# Reading an LpxI minibinder one mutation at a time

The target is the C-terminal domain of a bacterial LpxI, an enzyme of lipid A synthesis. Every structure and every outcome here is computed, not measured, and whether any of these proteins really binds is unknown.

Target sequence: MLLPATTFLEDLLAGKGLIAGPKPSRREKSDIDLGWDIAQKIAALDIGQTLIVKNGAVLAIEGFDGTNETIRRGGALGRSGTVMIKVAKPNQDMRFDVPVIGPETISVAVEAKIRVIALEADRTLLLEKADVIRAAQTAGISVIGH

Starting design, an 88-residue minibinder: GDEDDEDDEEEEKEFIRTERKYILLVLDAIEEIKEGKSEEEKEEVKEEYEEELDEVTGKEFAAFKGYNPELIENIQKEFQSILEKVIN

Backbone model:
């Protein structure tokens, strides 16, 4: 059975708050807050949409190699316990260019020992959302809409 | 001593502030370049910001090489690559 694409896309967007996994720690919440402004500026300049943070320091910035390679670089540098931030551009055309997290993103995050995935609420698509939530919960990765 | 003492915590805070300063300077340069400037104007913006960036990397970051050299080298490399691509 096929439903209108817009119906499924709206249901698959990241909601505000905890989506999967354990609640972020106080330090991890601080990392989200410190990195968020930088992530939004980078996205506004069309540089990229993903940022990796640990203990207040930026470890990696998405530029030309995409989300998965950014996760790998930031995770390797931070070794463990890192926070991934992914945001939409301010003028994101949600019809054609929607930021996406999927099961592969979670798999890469597990390998890179990412601890928290923070997404812009209502503006990030969770591809195969139930599988994303299950994989994140199994791995102990926090997924949060911010 | 242990890297968790008060002196290490203060150095961590100063590193974070310095890294943020560097990042924001590069982003300010990129934003100014993208304001529809001619190729000559883009080069003038790059030269203006390079003096400020060199001061941060040559003085402020140099103070932290013993603290976290891998991170310093990585973030400079990532942003320099982005800045060069925006100009070209």
């Amino acid at each position: 059975m096929l439903l209108p694409a817009t119906t499924f896309l709206e249901d698959l967007l990241a909601g505000k708050g905890l989506i999967a996994g354990p609640k972020p720690s106080r330090r991890e919440k601080s990392d989200i807050d410190l990195g968020w402004d930088i992530a939004q500026k980078i996205a506004a300049l069309d540089i990229g949409q993903t940022l990796i943070v640990k203990n207040g320091a930026v470890l990696a910035i998405e530029g030309f190699d995409g989300t998965n390679e950014t996760i790998r670089r930031g995770g390797a540098l931070g070794r463990s316990g890192t926070v991934m931030i992914k945001v939409a551009k301010p003028n994101q055309d949600m019809r054609f260019d929607v930021p996406v997290i999927g099961p592969e993103t979670i798999s890469v995050a597990v390998e890179a020992k990412i601890r928290v995935i923070a997404l812009e609420a209502d503006r990030t698509l969770l591809l195969e959302k139930a599988d994303v939530i299950r994989a994140a919960q199994t791995a102990g990765i926090s997924v949060i809409g911010h | 001593g242990d890297e968790d003492d008060e002196d290490d915590e203060e150095e961590e805070k100063e590193f974070i502030r310095t890294e943020r300063k560097y990042i924001l300077l590069v982003l300010d340069a990129i934003e100014e370049i993208k304001e529809g400037k001619s190729e000559e104007e883009k080069e003038e913006v790059k030269e203006e910001y390079e003096e400020e960036l060199d001061e941060v990397t040559g003085k402020e970051f140099a103070a932290f090489k013993g603290y976290n050299p891998e991170l310093i080298e990585n973030i400079q490399k990532e942003f320099q690559s982005i800045l060069e691509k925006v100009i070209n």

The starting design is a helical protein that meets the target with helices 1 and 3, while helix 2 makes no steady contact. In the middle of helix 1, I23 and L27 pack on a greasy patch formed by the target's I38, K41, I42, V58 and L45. Polar residues surround them: E19 hydrogen-bonds to the backbone of V58, R20 pairs with D37, and K34 hydrogen-bonds to the backbone of L45. On helix 3, L71, I75, F79 and I82 lie along the target strand from V58 to I61, with I82 also reaching I47. E70 and E78 form salt bridges with R79 and R73, and K85 packs on F64. This is the first template, and each mutant below is compared with the template of its moment.

1. Problem: E48A trims a charged side chain in helix 2 to a methyl group. Is the E48A variant a stronger binder than the template? Solution: No, the prediction calls it equivalent, and the template stays. Neither E48 nor A48 makes a steady contact with the target, so the swap has little to disturb at the interface.

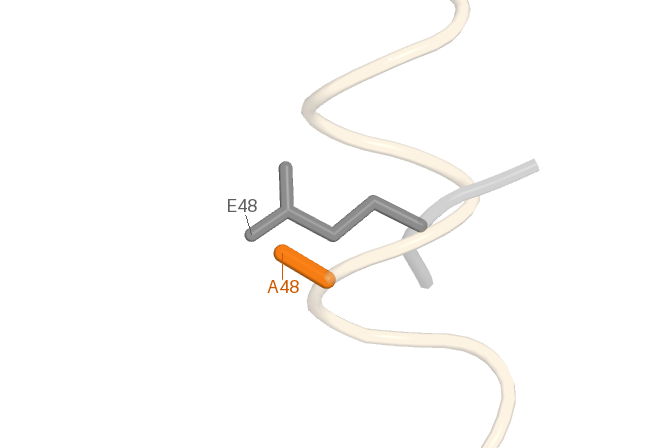
Close-up of E48A, with the old side chain in gray and the new one in orange; no target residue (blue) is close enough to be drawn. These views use one predicted model apiece and draw its polar contacts as dashes; the text goes by what most predictions agree on, which may be fewer bonds.

2. Problem: L27R puts a long, charged side chain in the middle of helix 1. Which direction does the affinity for the target move? Solution: Sharply downward, by prediction, so the template is kept. L27 packs on the target's K41, I42 and L45. With R27 the model no longer places the binder reliably. A likely reason is that arginine brings a positive charge into a greasy pocket that already has a lysine at its edge.

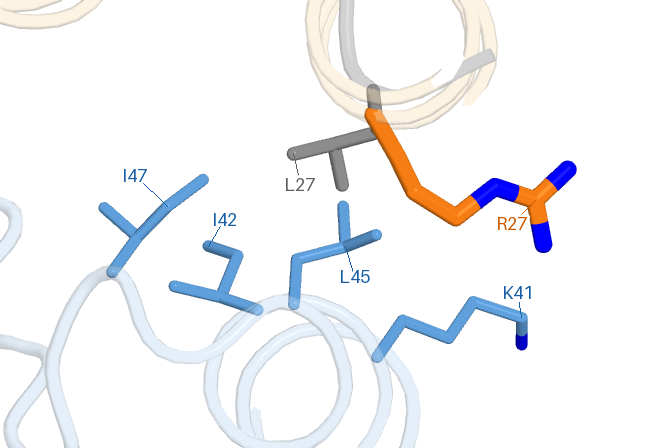
Close-up of L27R, with the target's K41, I42, L45 and I47.

3. Problem: E19D and R20L change neighbors in helix 1, and E78V changes helix 3. For binding to the target, is the triple mutant an upgrade or a downgrade? Solution: A large downgrade, the model predicts, and the template is unchanged. E19 packs on A57 and V58 and hydrogen-bonds to the backbone of V58. R20 pairs with D37 and hydrogen-bonds to the backbone of L34, and E78 pairs with R73 and hydrogen-bonds to the backbone of I61. The mutant has no trustworthy pose. R20L and E78V both remove charges that had partners, which probably hurts, but the three mutations can't be separated.

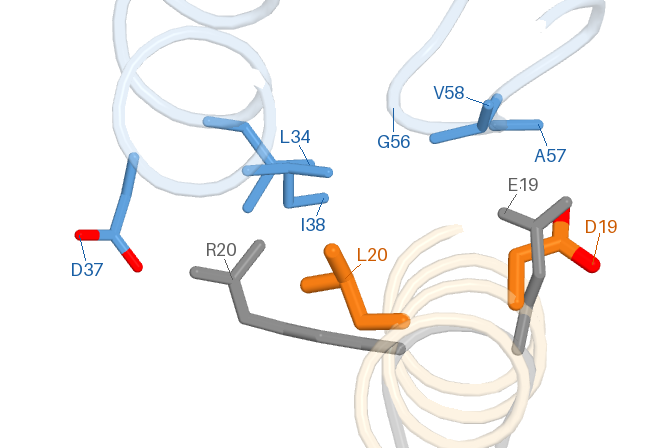
Close-up of R20L and E19D, with the target's L34, D37, I38, G56, A57 and V58.

4. Problem: E19I and L27Y alter helix 1, while I82W enlarges a side chain near the end of helix 3. Is this variant a stronger binder than the template? Solution: No, it is predicted to be far weaker, and the template stands. E19 loses its acid, L27 leaves its pocket of K41, I42 and L45 to a bulkier ring, and I82, which packs on I47 and I61, becomes a much larger one. The binder's position can no longer be predicted with confidence. Poor fit of the larger rings is a plausible cause, though no single mutation can be blamed.

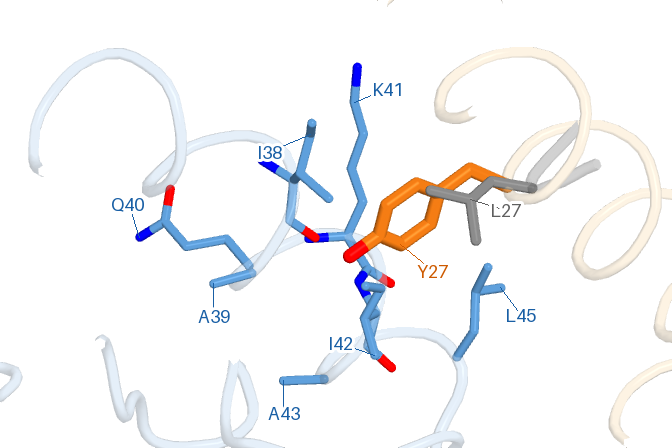
Close-up of L27Y, the variant laid onto the earlier design's pose, with the target's I38, A39, Q40, K41, I42, A43 and L45.

5. Problem: E43Q, in helix 2, swaps an acid for its neutral look-alike. Which direction does the affinity for the target move? Solution: Upward, by prediction, and E43Q becomes the new template. Neither E43 nor Q43 steadily touches the target, so the contacts don't explain the gain. The mutation does remove one negative charge from a very acidic protein, but whether that matters here is open.

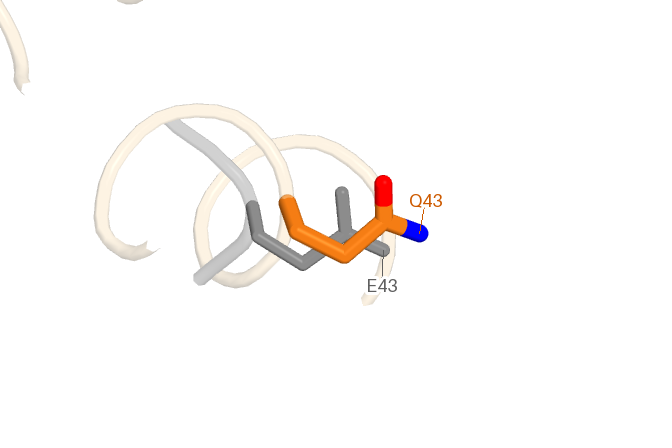
Close-up of E43Q; no target residue is close enough to be drawn.

6. Problem: I16N makes an early position of helix 1 polar, and E78Q neutralizes an acid in helix 3. For binding to the target, is the double mutant an upgrade or a downgrade? Solution: An upgrade, the model predicts, and both mutations are carried forward. I16 only packs on G56, whereas N16 also reaches A57 and hydrogen-bonds to the backbone of N55. Q78 gives up the salt bridge with R73 but still hydrogen-bonds to it, and it now bonds to the backbones of both L59 and I61. The likely benefit is that amides suit exposed backbone, though the pair shares the credit.

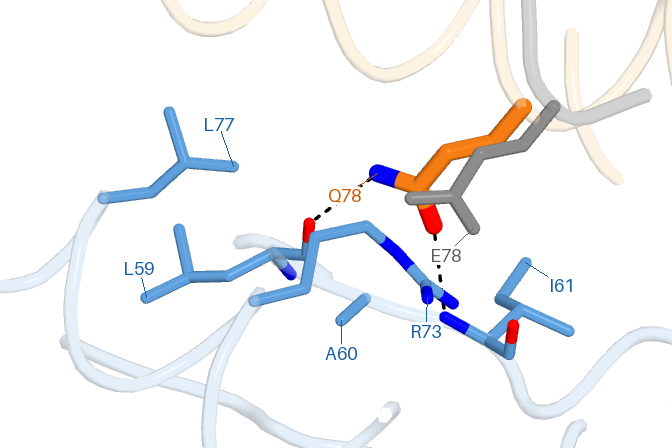
Close-up of E78Q, with the target's L59, A60, I61, R73 and L77.

7. Problem: N16H replaces the new asparagine in helix 1 with a larger, aromatic side chain. Is the N16H variant a stronger binder than the template? Solution: No, it is predicted to be weaker, and N16 remains. The hydrogen bond to N55's backbone and the packing on A57 disappear, leaving H16 against G56 alone. R20 regains its salt bridge with D37, but E70 loses the one with R79. The smaller amide seems to suit this spot better than the bulkier ring.

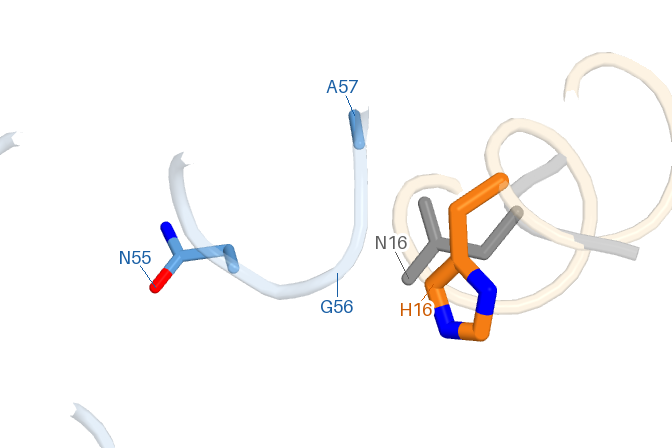
Close-up of N16H, with the target's N55, G56 and A57.

8. Problem: I23V and K34R are conservative swaps in helix 1, and E70D shortens an acid in helix 3. Which direction does the affinity for the target move? Solution: Downward, by prediction, so the template holds. V23 still packs on V58 but loses I38. R34 keeps its hydrogen bond to the backbone of L45 but not its packing there. D70 loses the salt bridge with R79 and has only a marginal contact with L77. Each new side chain covers less than the old one, a plausible shared cause, with no way to divide the blame.

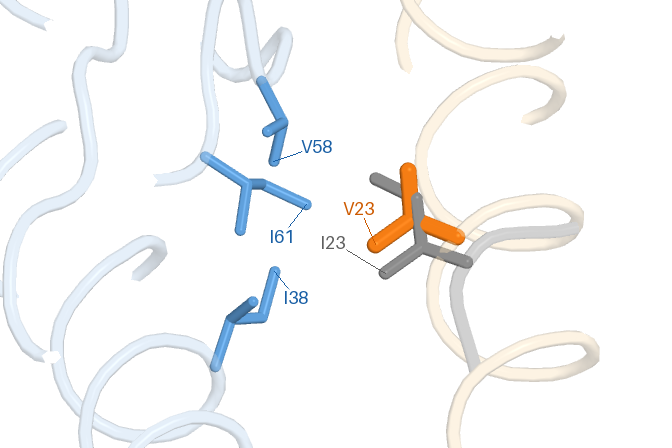
Close-up of I23V, with the target's I38, V58 and I61.

9. Problem: E19N changes helix 1, and K85R changes the end of helix 3. For binding to the target, is the double mutant an upgrade or a downgrade? Solution: A large downgrade, the model predicts, and neither mutation is kept. R85 packs on F64 just as K85 does. N19 keeps its hydrogen bond to V58's backbone and its packing on A57, but loses the packing on V58. Nearby, E12 trades its salt bridge with R27 for a hydrogen bond to N55. These shifts look small beside the predicted drop, so the contacts explain it only in part.

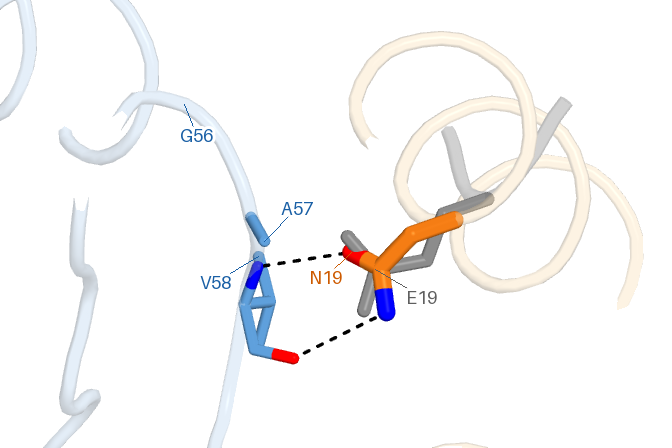
Close-up of E19N, with the target's G56, A57 and V58.

10. Problem: N74R and Q78V sit one turn apart on helix 3. Is this variant a stronger binder than the template? Solution: No, it is predicted to be far weaker, and the template stays. N74 packs on L77, while Q78 hydrogen-bonds to R73 and to the backbones of L59 and I61. The mutant yields no dependable pose. Valine cannot make Q78's hydrogen bonds, which probably costs something, but the arginine at 74 may be just as much to blame.

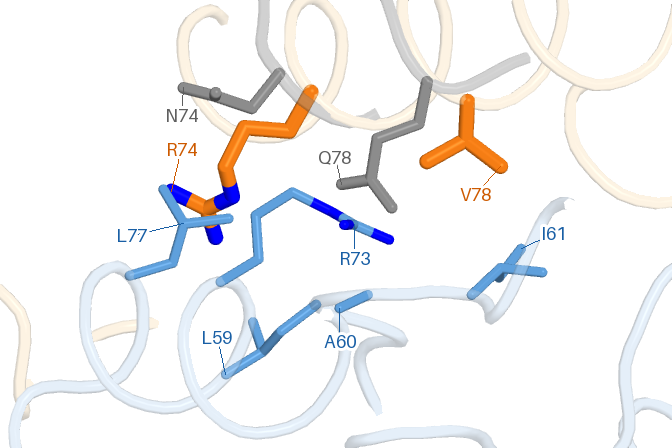
Close-up of Q78V and N74R, the variant laid onto the earlier design's pose, with the target's L59, A60, I61, R73 and L77.

11. Problem: E19V, made alone, turns a helix 1 acid into a small greasy side chain. Which direction does the affinity for the target move? Solution: Far downward, by prediction, and E19 is retained. V19 has no steady contact with the target, so the packing on A57 and V58 and the hydrogen bond to V58's backbone all go. The salt bridges from E12 to R27 and from E70 to R79 vanish too. Valine is shorter and has no polar group to offer the backbone, which fits the loss.

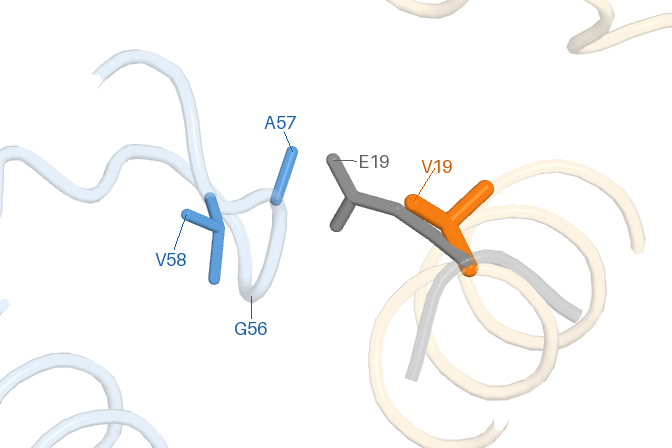
Close-up of E19V, with the target's G56, A57 and V58.

12. Problem: I23K puts a charge in helix 1, and F79N puts a polar amide in helix 3. For binding to the target, is the double mutant an upgrade or a downgrade? Solution: A large downgrade, the model predicts, so the template is untouched. I23 packs on I38 and V58, and F79 on I61. With both made polar, the model loses a reliable pose. Greasy surface left without greasy partners is the likely reason, though the two mutations can't be told apart.

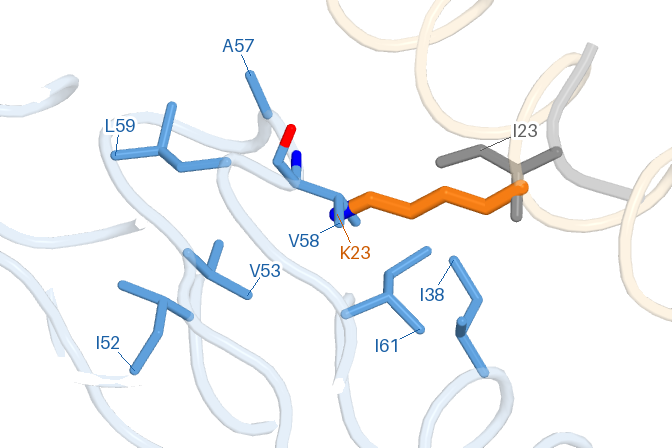
Close-up of I23K, the variant laid onto the earlier design's pose, with the target's I38, I52, V53, A57, V58, L59 and I61.

13. Problem: I75M, I82Y and K85T all fall on helix 3. Is the triple mutant a stronger binder than the template? Solution: No, it is predicted to be far weaker, and the template is kept. M75 packs on V58, and T85 still packs on F64. Y82 holds I47 and gains F64 but gives up I61 and G63, while E70 loses its salt bridge with R79. The bulky, partly polar tyrosine may fit poorly beside I61, but the trial doesn't isolate it.

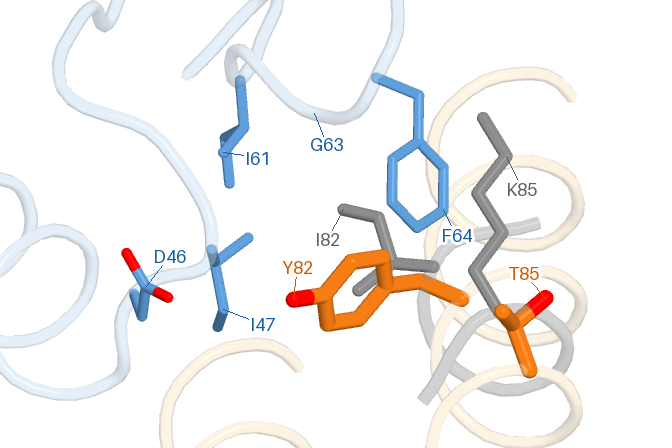
Close-up of I82Y and K85T, with the target's D46, I47, I61, G63 and F64.

14. Problem: N74S, I82L and K85R also fall on helix 3. Which direction does the affinity for the target move? Solution: Upward, by prediction, and all three mutations join the template. S74 still packs on L77, L82 on I47 and I61, and R85 on F64. A few outlying contacts disappear, including I82's with G63 and V86's with F64, so the contact list doesn't explain the gain. What it does show is that these swaps preserve the main contacts.

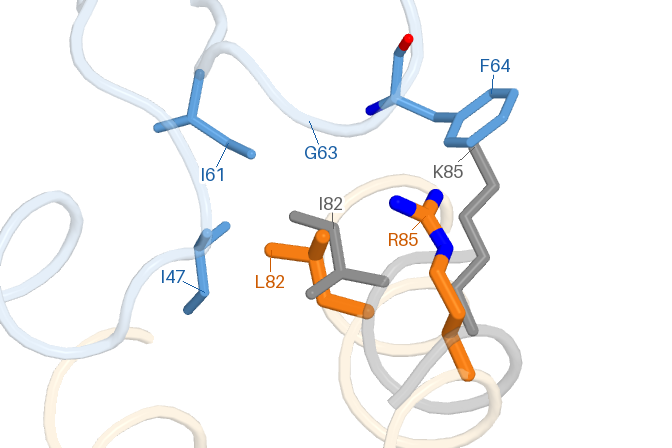
Close-up of I82L and K85R, with the target's I47, I61, G63 and F64.

15. Problem: L27V and D28E alter helix 1, and L82Q makes a helix 3 position polar. For binding to the target, is the triple mutant an upgrade or a downgrade? Solution: A large downgrade, the model predicts, and the template remains. L27 fills the pocket of K41, I42 and L45, L82 covers I47 and I61, and D28 only grazes K41. The variant has no pose to rely on. Shrinking one greasy contact and making another polar probably weakens both ends of the hold, though the shares are unknown.

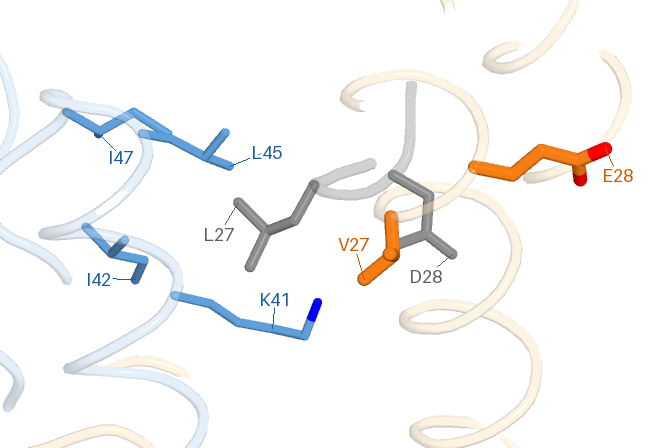
Close-up of L27V and D28E, with the variant laid onto the earlier design's pose, and the target's K41, I42, L45 and I47.

16. Problem: E19N returns on the newer template, now paired with E44A in helix 2. Is this variant a stronger binder than the template? Solution: No, it is predicted to be far weaker, and E19 and E44 both stay. Position 44 has no steady contact before or after. N19 keeps its listed contacts with A57 and V58, but E12 loses its salt bridge with R27, I75 its packing on V58, and L82 its packing on I61. Losing the acid at 19 may unsettle its surroundings, but this pair alone can't prove it.

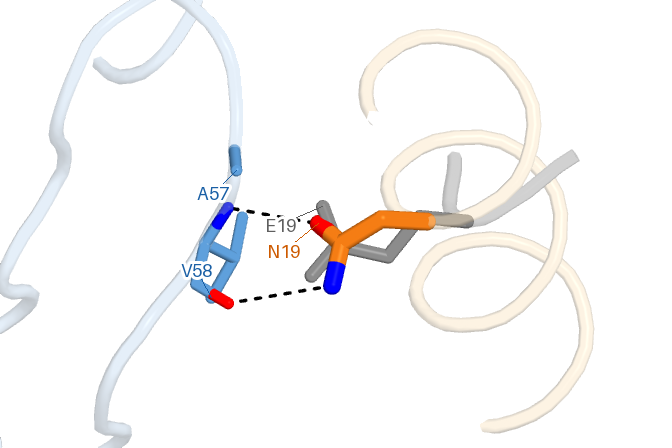
Close-up of E19N, with the target's A57 and V58.

17. Problem: E19N is now made by itself on the same template. Which direction does the affinity for the target move? Solution: Far downward, by prediction, and the template is unchanged. The contact changes match those of the previous mutant, so E19N is enough for a large predicted loss without E44A. Since N19 keeps its own contacts, the missing negative charge is a reasonable suspect, not a demonstrated cause.

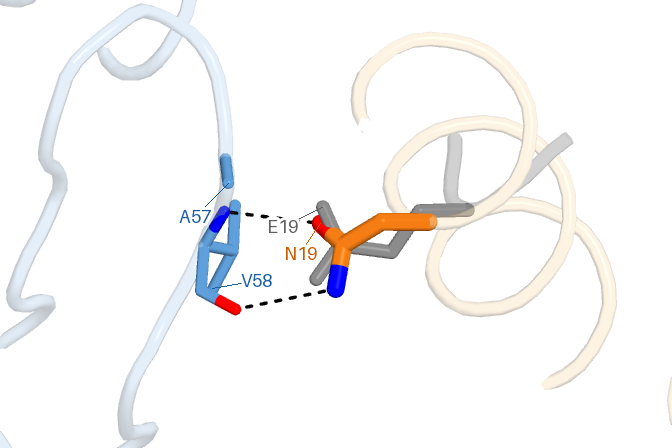
Close-up of E19N, with the target's A57 and V58.

The overall best is the template from the fourteenth trial, which carries E43Q, I16N, E78Q, N74S, I82L and K85R. It is predicted to bind far better than the starting design, with a confident modelled interface.

Final design: GDEDDEDDEEEEKEFNRTERKYILLVLDAIEEIKEGKSEEEKQEVKEEYEEELDEVTGKEFAAFKGYNPELIESIQKQFQSLLERVIN

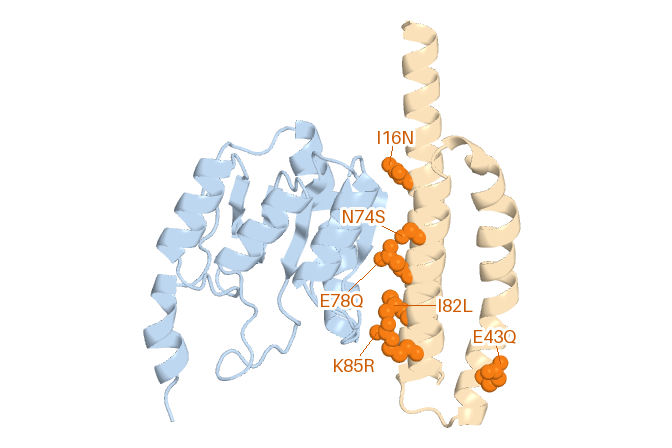
The whole final complex, target in pale blue and binder in pale orange, with the side chains that differ from the start as orange spheres.

What does this target want from a binder? The predictions favor a greasy core on two helices. Position 27 wants leucine against K41, I42 and L45: arginine alone is predicted to be ruinous, and tyrosine and valine appear only in failed combinations. Position 23 favors isoleucine, and 79 phenylalanine, though the evidence for both comes from grouped mutations. Position 82 favors a medium-sized aliphatic side chain over I47 and I61. Leucine sits in an improved design, while tryptophan, tyrosine and glutamine sit in failed ones.

Around that core, the target's exposed backbone wants polar partners. Glutamate at 19 is the clearest case: valine and asparagine each fail alone, so a hydrogen bond to V58 is not sufficient. Asparagine at 16 is predicted to beat histidine, and glutamine at 78 works where valine appears only in failures. At 85, lysine and arginine both pack on F64, and arginine appears in both a failed and an improved design.

The predictions advise against charge in the greasy pocket, oversized rings at 27 and 82, and any replacement of E19 tried so far. Helix 2 is more tolerant, but E43Q is a reminder that a residue far from the target can still shift the prediction for reasons the contacts don't show.